A protein surface that mixes oily side chains with charged ones poses a chemical problem. A binder gains by covering the oily groups, but every charge it buries loses its water and needs a new partner. Here the surface belongs to a PIN domain-containing protein from Balneolaceae, and the binder is a nanobody. All structures are computer models, so every effect on binding is a prediction, not a measurement.

Target sequence, possibly one domain of the protein: MNKPVIDACVAIKWFLPEEKHEEAGILLSSYNSLIAPDLFFIEFDAIVTKKVRQRLVEQNDADTMVQEIRKLPFEVIPYSMISRLAFDLSSTLPITLYDACYLSVAIEFNQTVTTADMRFYRGIKQTPFAHFVETL

Starting nanobody: EVQLVESGGGVVQPGGSLRLSCAASGSISSINVIAWYRQAPGKQRELVALITSQESTASADSVKGRFTISRVNAKDTVYLQMNSLRPEDTALYYCYMLWTRGREAYEYWGQGTLVTVSS

Predicted starting complex, target first:
């Protein structure tokens, strides 16, 4: 069953009128379930808190975003399940451990990461794992 | 449950070649990550190479260009071809498989096969 691995940058577009928010919305409506490493929630919350500090999002809206993201049908993969693979990928490929967590979920569940982070996308495209990543 | 048995280790001179084999007791066609690790005396275990079910590979910088991992699903066997061997490659080599079933992940390790590179 296809269920995209979602990064936090894509998920932010479900709540804010950023570039490609329409494409992100189509992605959300196209699948009955999503998958992500537990790191995803840390990264999502970090983006939201940063936008509040920058006065780009009001606190009430930030509270709503954090609540609503957790209601979506995510299969959440604990780091402990993928940690060896993530560490080894980060050690052998030019990607961060955080990137490697998303890639590890994609590999282990035979899925694709859909990302809006072009640094991550270009980093993976230069490796033998190119088919595990795509952009919005 | 899958059991892994390594073979092919031995003593070889610098510049020589060895091929390690890892035979699995069950089908490997559904296993998404297969790898070789090694542990030299007094050192921590390190990744040598890995291969996915779609045959994407990655390897440690110290062995790139010299070692090749492969899998033959029809034989339930994974191989490590080691060329241009150096004394630094002396280690116990372990086969590793990571099997995901539903929401559970299972790690399988072989017993190890010893490779000694000496003049």
């Amino acid at each position: 069953m296809n269920k995209p691995v979602i990064d936090a940058c894509v998920a932010i577009k479900w709540f804010l009128p950023e570039e490609k928010h329409e494409e992100a919305g189509i992605l959300l409506s196209s699948y009955n379930s999503l998958i992500a490493p537990d790191l995803f929630f840390i990264e999502f919350d970090a983006i939201v808190t940063k936008k509040v500090r920058q006065r780009l999002v009001e606190q009430n809206d930030a509270d709503t975003m954090v609540q609503e993201i957790r209601k979506l049908p995510f299969e959440v993969i604990p780091y402990s399940m993928i940690s060896r693979l993530a560490f080894d990928l980060s050690s052998t490929l030019p990607i961060t451990l955080y990137d490697a967590c998303y890639l590890s979920v994609a590999i282990e569940f035979n899925q694709t990461v859909t990302t809006a982070d072009m640094r991550f996308y270009r980093g993976i495209k230069q490796t033998p794992f190119a088919h595990f990543v795509e952009t919005l | 449950e899958v059991q892994l048995v390594e073979s092919g280790g031995g003593v070889v001179q610098p510049g020589g070649s060895l091929r390690l084999s890892c035979a699995a007791s069950g089908s490997i066609s559904s296993i998404n990550v297969i790898a070789w690790y090694r542990q030299a005396p007094g050192k921590q275990r390190e990744l040598v190479a890995l291969i996915t079910s779609q045959e994407s590979t990655a390897s440690a910088d110290s062995v790139k260009g010299r070692f090749t991992i492969s899998r033959v699903n029809a034989k339930d066997t994974v191989y490590l071809q080691m060329n241009s061997l150096r004394p630094e490659d002396t280690a116990l080599y372990y086969c590793y498989m990571l099997w995901t079933r539903g929401r559970e992940a299972y790690e399988y390790w072989g017993q190890g096969t010893l490779v000694t590179v000496s003049s």

Residues are numbered sequentially along each chain, without an antibody numbering scheme. Mutations are always in the nanobody, and each mutant is compared with the baseline, the best design so far. The first baseline is the starting sequence, which has no reliably modelled position on the target.

## Mutant 1: positions 56, 98 and 103

Ser56→Trp + Leu98→Met + Arg103→Thr changes one residue in the CDR2 loop and two in CDR3, none with a known contact. Owing to these mutations, the predicted complex weakens, and the baseline stays. The mutant also lacks a dependable pose, so contacts cannot tell us why.

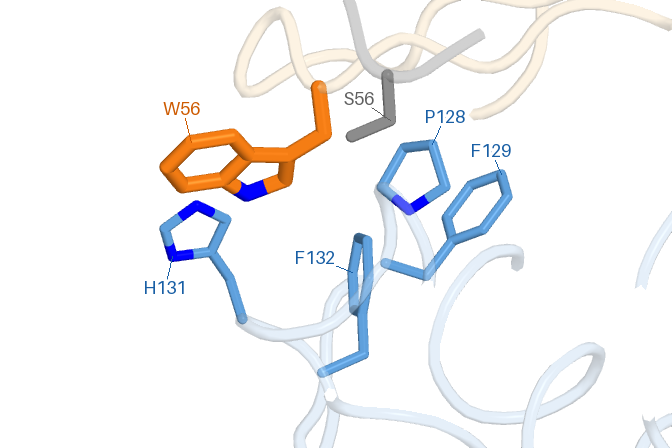
Ser56→Trp with the target's Pro128, Phe129, His131 and Phe132; the old side chain is gray, the new one orange and the target's residues blue. Each close-up shows one of several predicted models, with close polar atoms joined by dashes; some don't hold up in repeat predictions, and the text doesn't count them.

## Mutant 2: position 52

Thr52→Met replaces a short, branched CDR2 residue, whose partners are unknown, with a long, flexible one. With this mutation, the modelled hold on the target loosens, and we discard it. Placement remains uncertain, leaving the loss unexplained.

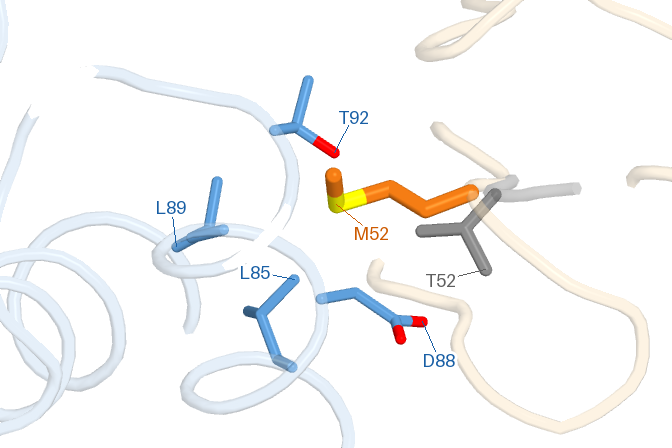
Thr52→Met with the target's Leu85, Asp88, Leu89 and Thr92, the old binder overlaid on the new pose.

## Mutant 3: positions 50, 96, 98 and 103

Leu50→Asp + Tyr96→Ala + Leu98→Glu + Arg103→Lys alters CDR2 and CDR3, again without known contacts. Once these are in the sequence, predicted affinity is lower, and the baseline stands. No trustworthy pose emerges. Trading two leucines for acids and removing a ring may sacrifice useful nonpolar surface.

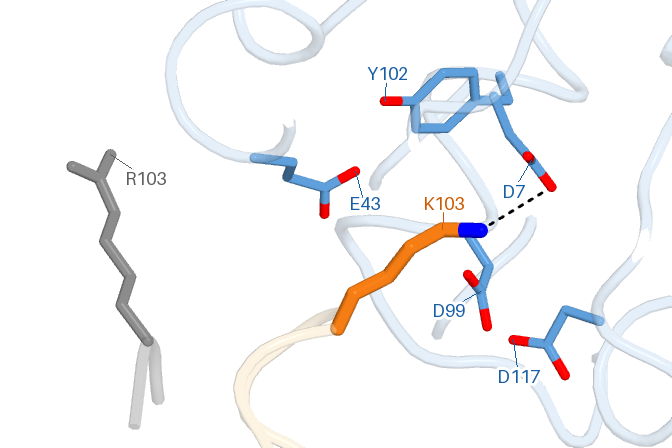
Arg103→Lys with the target's Asp7, Glu43, Asp99 and Asp117, the old binder overlaid on the new pose.

## Mutant 4: positions 32, 52 and 96

Asn32→Ile + Thr52→Phe + Tyr96→Glu changes one residue in each CDR, none yet placed against the target. Owing to this set, the computed complex weakens, so it is dropped. The pose is still unresolved. Both larger replacements for Thr52 have now fared worse, although phenylalanine is not tested alone.

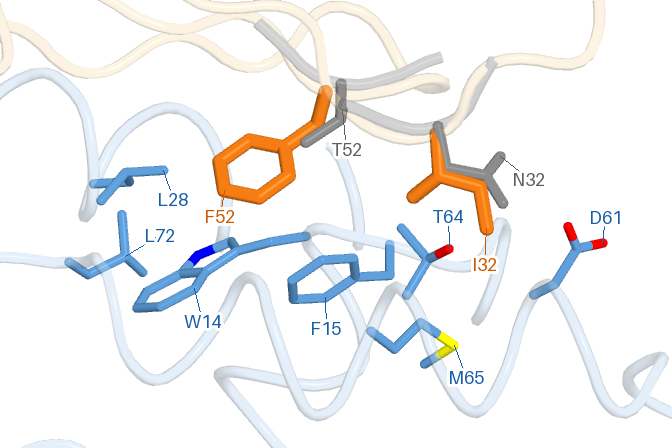
Thr52→Phe + Asn32→Ile with the target's Trp14, Phe15, Leu28 and Met65, the old binder overlaid on the new pose.

## Mutant 5: position 103

Arg103→Leu exchanges a positive CDR3 residue of unknown contacts for a nonpolar one. With this mutation, the predicted hold tightens greatly, and the mutant becomes the baseline.

The nanobody now has a defined pose, with Leu103 lying against the target's Glu75. That contact hardly explains the gain, since arginine would seem the natural partner for an acid. Perhaps a bulky, uncharged residue helps the loop settle.

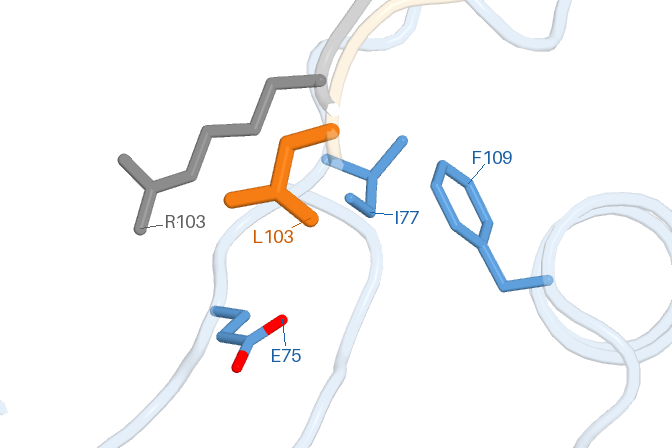
Arg103→Leu with the target's Glu75, Ile77 and Phe109.

## Mutant 6: position 54

Gln54→Asp shortens a CDR2 residue that hydrogen-bonds to the target's Asn110 and His131 and also rests on that histidine. Once it is in the sequence, expected affinity is lower, and the baseline is kept.

Asp54 retains both interactions with His131 but loses Asn110, probably for lack of reach. The nanobody's Thr100 also loses its hydrogen bond to the backbone of the target's Glu108.

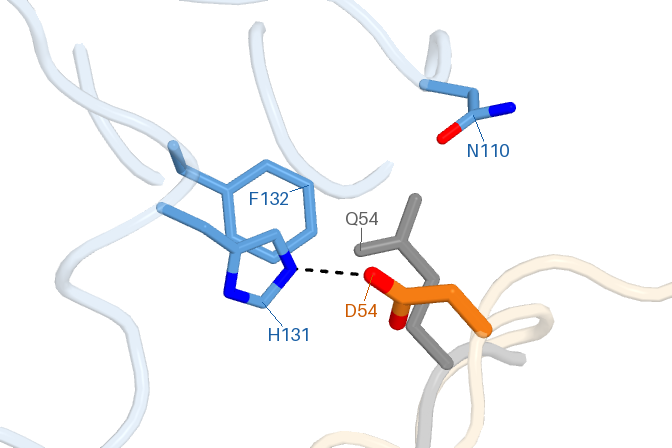
Gln54→Asp with the target's Asn110, His131 and Phe132.

## Mutant 7: positions 59, 100 and 102

The mutations are Ser59→Thr + Thr100→Lys + Gly102→Leu. Ser59 grazes the target's Thr92, and Gly102 its Phe109, while Thr100 sits on that ring and bonds to the Glu108 backbone. Owing to these changes, the modelled complex weakens sharply, and they are rejected.

The defined pose disappears. Losing threonine's hydrogen bond or glycine's flexibility could be responsible, but the effects cannot be separated.

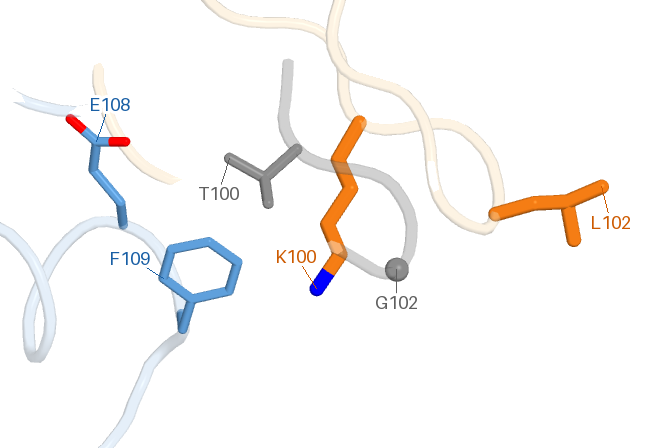
Thr100→Lys + Gly102→Leu with the target's Glu108 and Phe109, the mutant overlaid on the earlier pose.

## Mutant 8: positions 57, 58, 96 and 105

Next comes Thr57→Glu + Ala58→Pro + Tyr96→Trp + Ala105→Pro. Thr57 brushes the target's Pro128 and Phe129, and Ala58, Tyr96 and Ala105 lie against its Phe129, Arg84 and Met81, respectively. With this set, the predicted hold loosens greatly, so the baseline stays.

The mutant cannot be placed reliably. Proline restricts the backbone and lacks an amide hydrogen, so two of them may distort the binding loops.

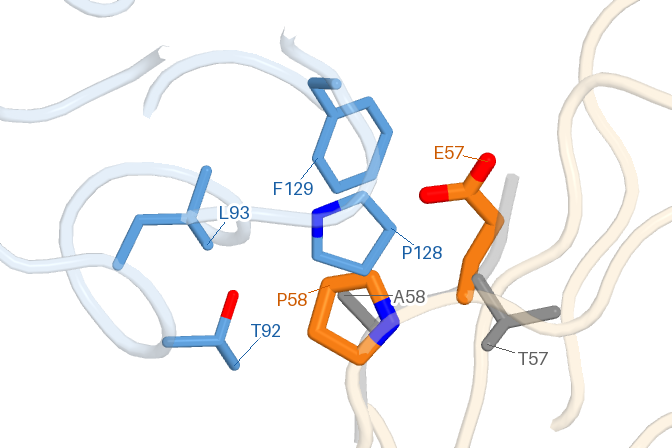
Thr57→Glu + Ala58→Pro with the target's Thr92, Leu93, Pro128 and Phe129, the mutant overlaid on the earlier pose.

## Mutant 9: positions 56, 98, 103 and 104

Consider Ser56→Gln + Leu98→Pro + Leu103→Ala + Glu104→Asp. Ser56 bonds to the backbone of the target's Pro128 and rests on its Phe129. Leu98 and Leu103 meet the target's Glu108 and Glu75, and Glu104 skims its Met81. Once these mutations are in, computed affinity is far lower, and none is kept.

Again the pose is lost. Removing the helpful Leu103 is one suspect, and proline in CDR3 another.

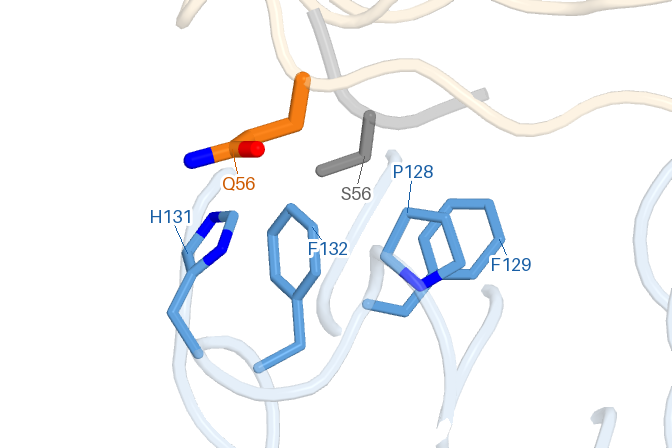
Ser56→Gln with the target's Pro128, Phe129, His131 and Phe132.

## Mutant 10: positions 34, 53, 54 and 100

In Ile34→Met + Ser53→Lys + Gln54→Gly + Thr100→Ile, the first two residues have no lasting target contact. Gln54 engages the target's Asn110 and His131, and Thr100 its Glu108 and Phe109. Owing to these mutations, the predicted complex weakens severely, and the baseline remains.

No dependable pose survives. Neither glycine nor isoleucine has a side chain that can hydrogen-bond, so two polar anchors are probably lost together.

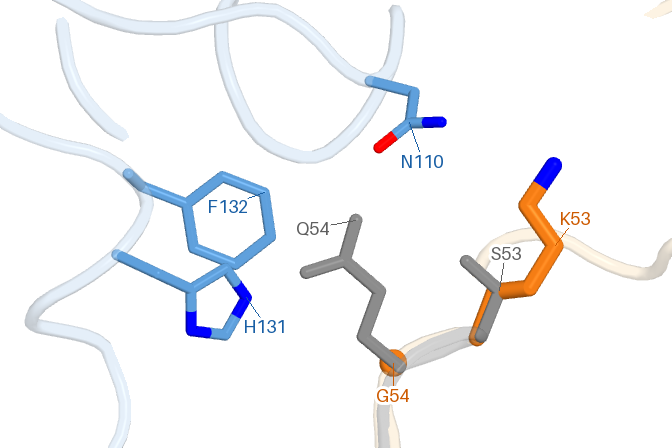
Gln54→Gly + Ser53→Lys with the target's Asn110, His131 and Phe132, the mutant overlaid on the earlier pose.

## Mutant 11: positions 100, 103 and 105

Thr100→His + Leu103→Asn + Ala105→Met alters CDR3 residues that meet the target at Glu108 and Phe109, at Glu75, and at Met81, respectively. With these changes, the modelled hold loosens, and we set them aside.

His100 keeps the backbone bond to the target's Glu108 and adds another bond to that residue, but leaves Phe109. Met105 still rests on the target's Met81, while Asn103 only grazes Glu75 and Met81. Lost packing may outweigh the extra hydrogen bond.

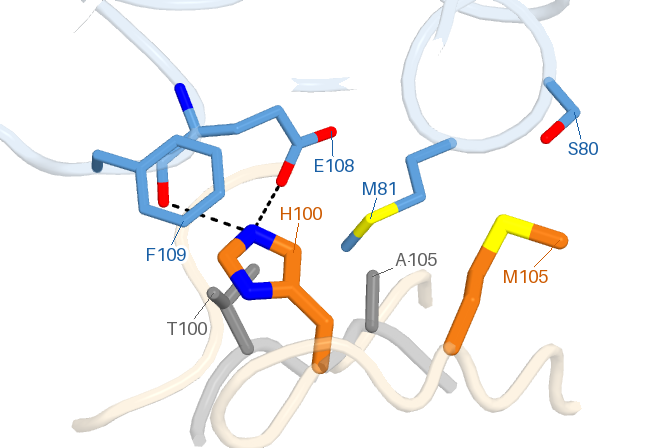
Thr100→His + Ala105→Met with the target's Ser80, Met81, Glu108 and Phe109.

## Mutant 12: positions 54, 56, 98 and 100

Now take Gln54→Asp + Ser56→Ala + Leu98→Lys + Thr100→Trp. Gln54 contacts the target's Asn110 and His131, Ser56 its Pro128 and Phe129, Leu98 its Glu108, and Thr100 both Glu108 and Phe109. Once these are in the sequence, predicted affinity is higher, and all four join the baseline.

Lys98 forms a salt bridge with the target's Glu108 and a hydrogen bond to its Met81 backbone. Trp100 covers the target's Met81, Glu108 and Phe109 and bonds to Glu108. Ala56 gives up serine's hydrogen bond but lies against the target's Pro128 and Phe129, Asp54 keeps His131, and the nanobody's Ala105 leaves Met81.

Lysine plausibly suits this spot because it pairs with an acid that leucine merely covered, though no mutation is isolated. Asp54, unfavorable alone, may simply be carried by the others.

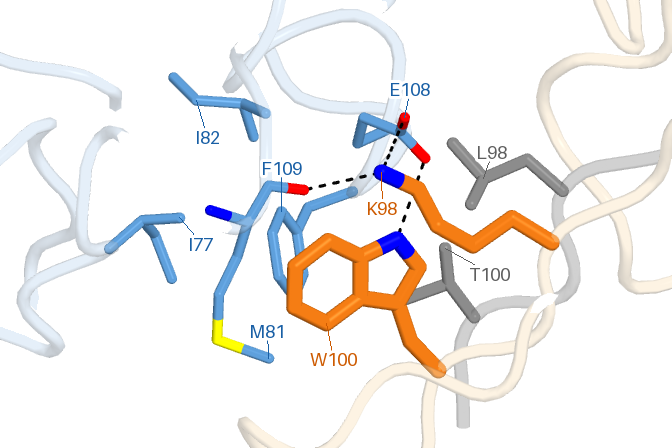
Thr100→Trp + Leu98→Lys with the target's Ile77, Met81, Ile82, Glu108 and Phe109.

## Mutant 13: positions 33, 50, 98 and 102

The set is Val33→Leu + Leu50→Ile + Lys98→Gly + Gly102→Leu. Val33 rests on the target's Leu85, Leu50 on its Phe129, and Gly102 brushes its Phe109, while Lys98 links its Glu108 and Met81. Owing to these mutations, the computed complex weakens drastically, so the baseline holds.

The pose becomes uncertain. Glycine cannot make lysine's salt bridge, a likely cost, but Gly102→Leu also features in a second large loss.

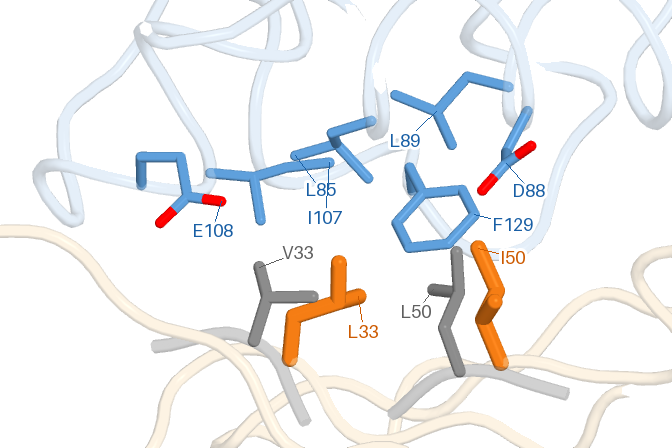
Val33→Leu + Leu50→Ile with the target's Leu85, Leu89, Ile107 and Phe129, the mutant overlaid on the earlier pose.

## Mutant 14: positions 53, 99 and 100

Ser53→Lys + Trp99→Arg + Trp100→Thr changes two residues without steady target contacts and one that covers the target's Met81, Glu108 and Phe109. With this set, the predicted hold tightens, giving a new baseline.

Thr100 still rests on the target's Met81 and Phe109 and bonds to its Glu108, so a large ring appears unnecessary. Lys53 and Arg99 find no steady partners, and the contacts do not account for the gain.

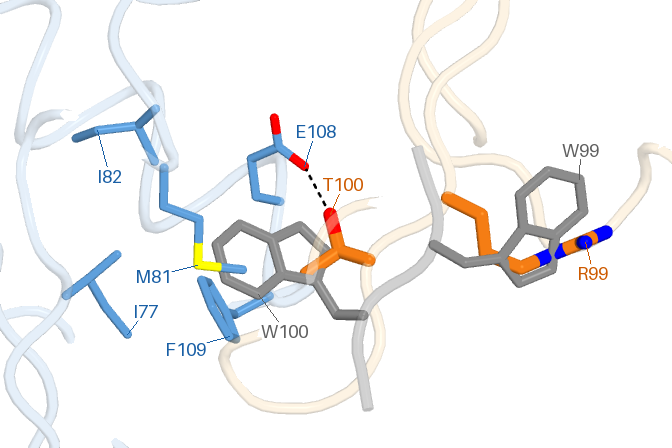
Trp100→Thr + Trp99→Arg with the target's Ile77, Met81, Ile82, Glu108 and Phe109.

## Mutant 15: position 59

Ser59→Val makes a CDR2 residue nonpolar where it grazes the target's Thr92. Once it is in the sequence, expected affinity is essentially unchanged, and the baseline keeps serine. Val59 makes the same glancing contact, probably too marginal to matter.

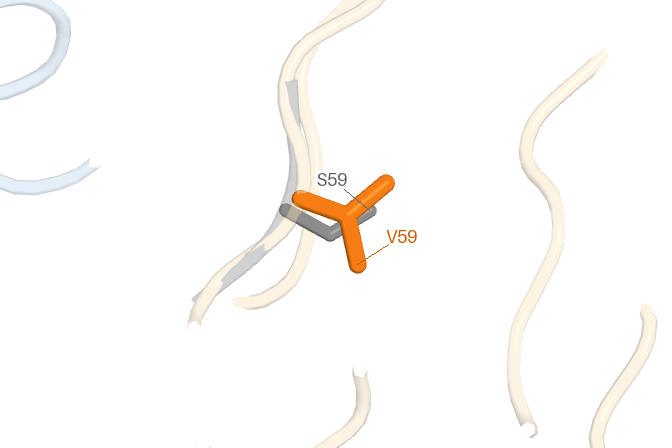
Ser59→Val, with no target residue near enough to be drawn.

## What the predictions favor

The best design is mutant 14, with a confidently modelled interface and far stronger predicted binding than the start. It carries Ser53→Lys + Gln54→Asp + Ser56→Ala + Leu98→Lys + Trp99→Arg + Arg103→Leu.

Its sequence: EVQLVESGGGVVQPGGSLRLSCAASGSISSINVIAWYRQAPGKQRELVALITKDEATASADSVKGRFTISRVNAKDTVYLQMNSLRPEDTALYYCYMKRTRGLEAYEYWGQGTLVTVSS

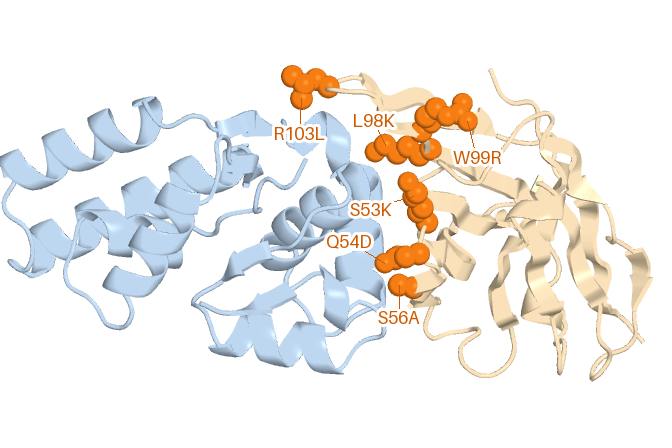
The final complex, with the target pale blue, the binder pale orange and side chains that differ from the start as orange spheres.

The predictions favor polar partners gathered around the target's Glu108. The nanobody supplies a positive charge at Lys98, a backbone-directed hydrogen bond from Asn32, and Thr100, which bonds to the acid while covering the target's Met81 and Phe109. Leucine is favored at binder position 103, the one isolated large gain, although it is not among the final contacts.

The target's nonpolar surface is met by compact residues: Val33 on its Leu85, Thr52 on its Ile107 and Phe129, and Ala56 and Ala58 on that same ring. Nearby, the target's His131 takes a hydrogen bond from position 54, where glutamine outperforms aspartate in the only direct comparison.

The target's Arg84 pairs with the binder's Glu107 and lies against its Tyr96 and Trp109. The framework contributes too, with Tyr37 and Leu47 meeting the target's Asp88, and Lys64 bonding to its Thr92 backbone.

The models argue against methionine at binder position 52. Less firmly, because these changes come only in groups, they disfavor prolines in the binding loops, leucine in place of Gly102, and stripping the polar side chains from positions 54, 98 and 100.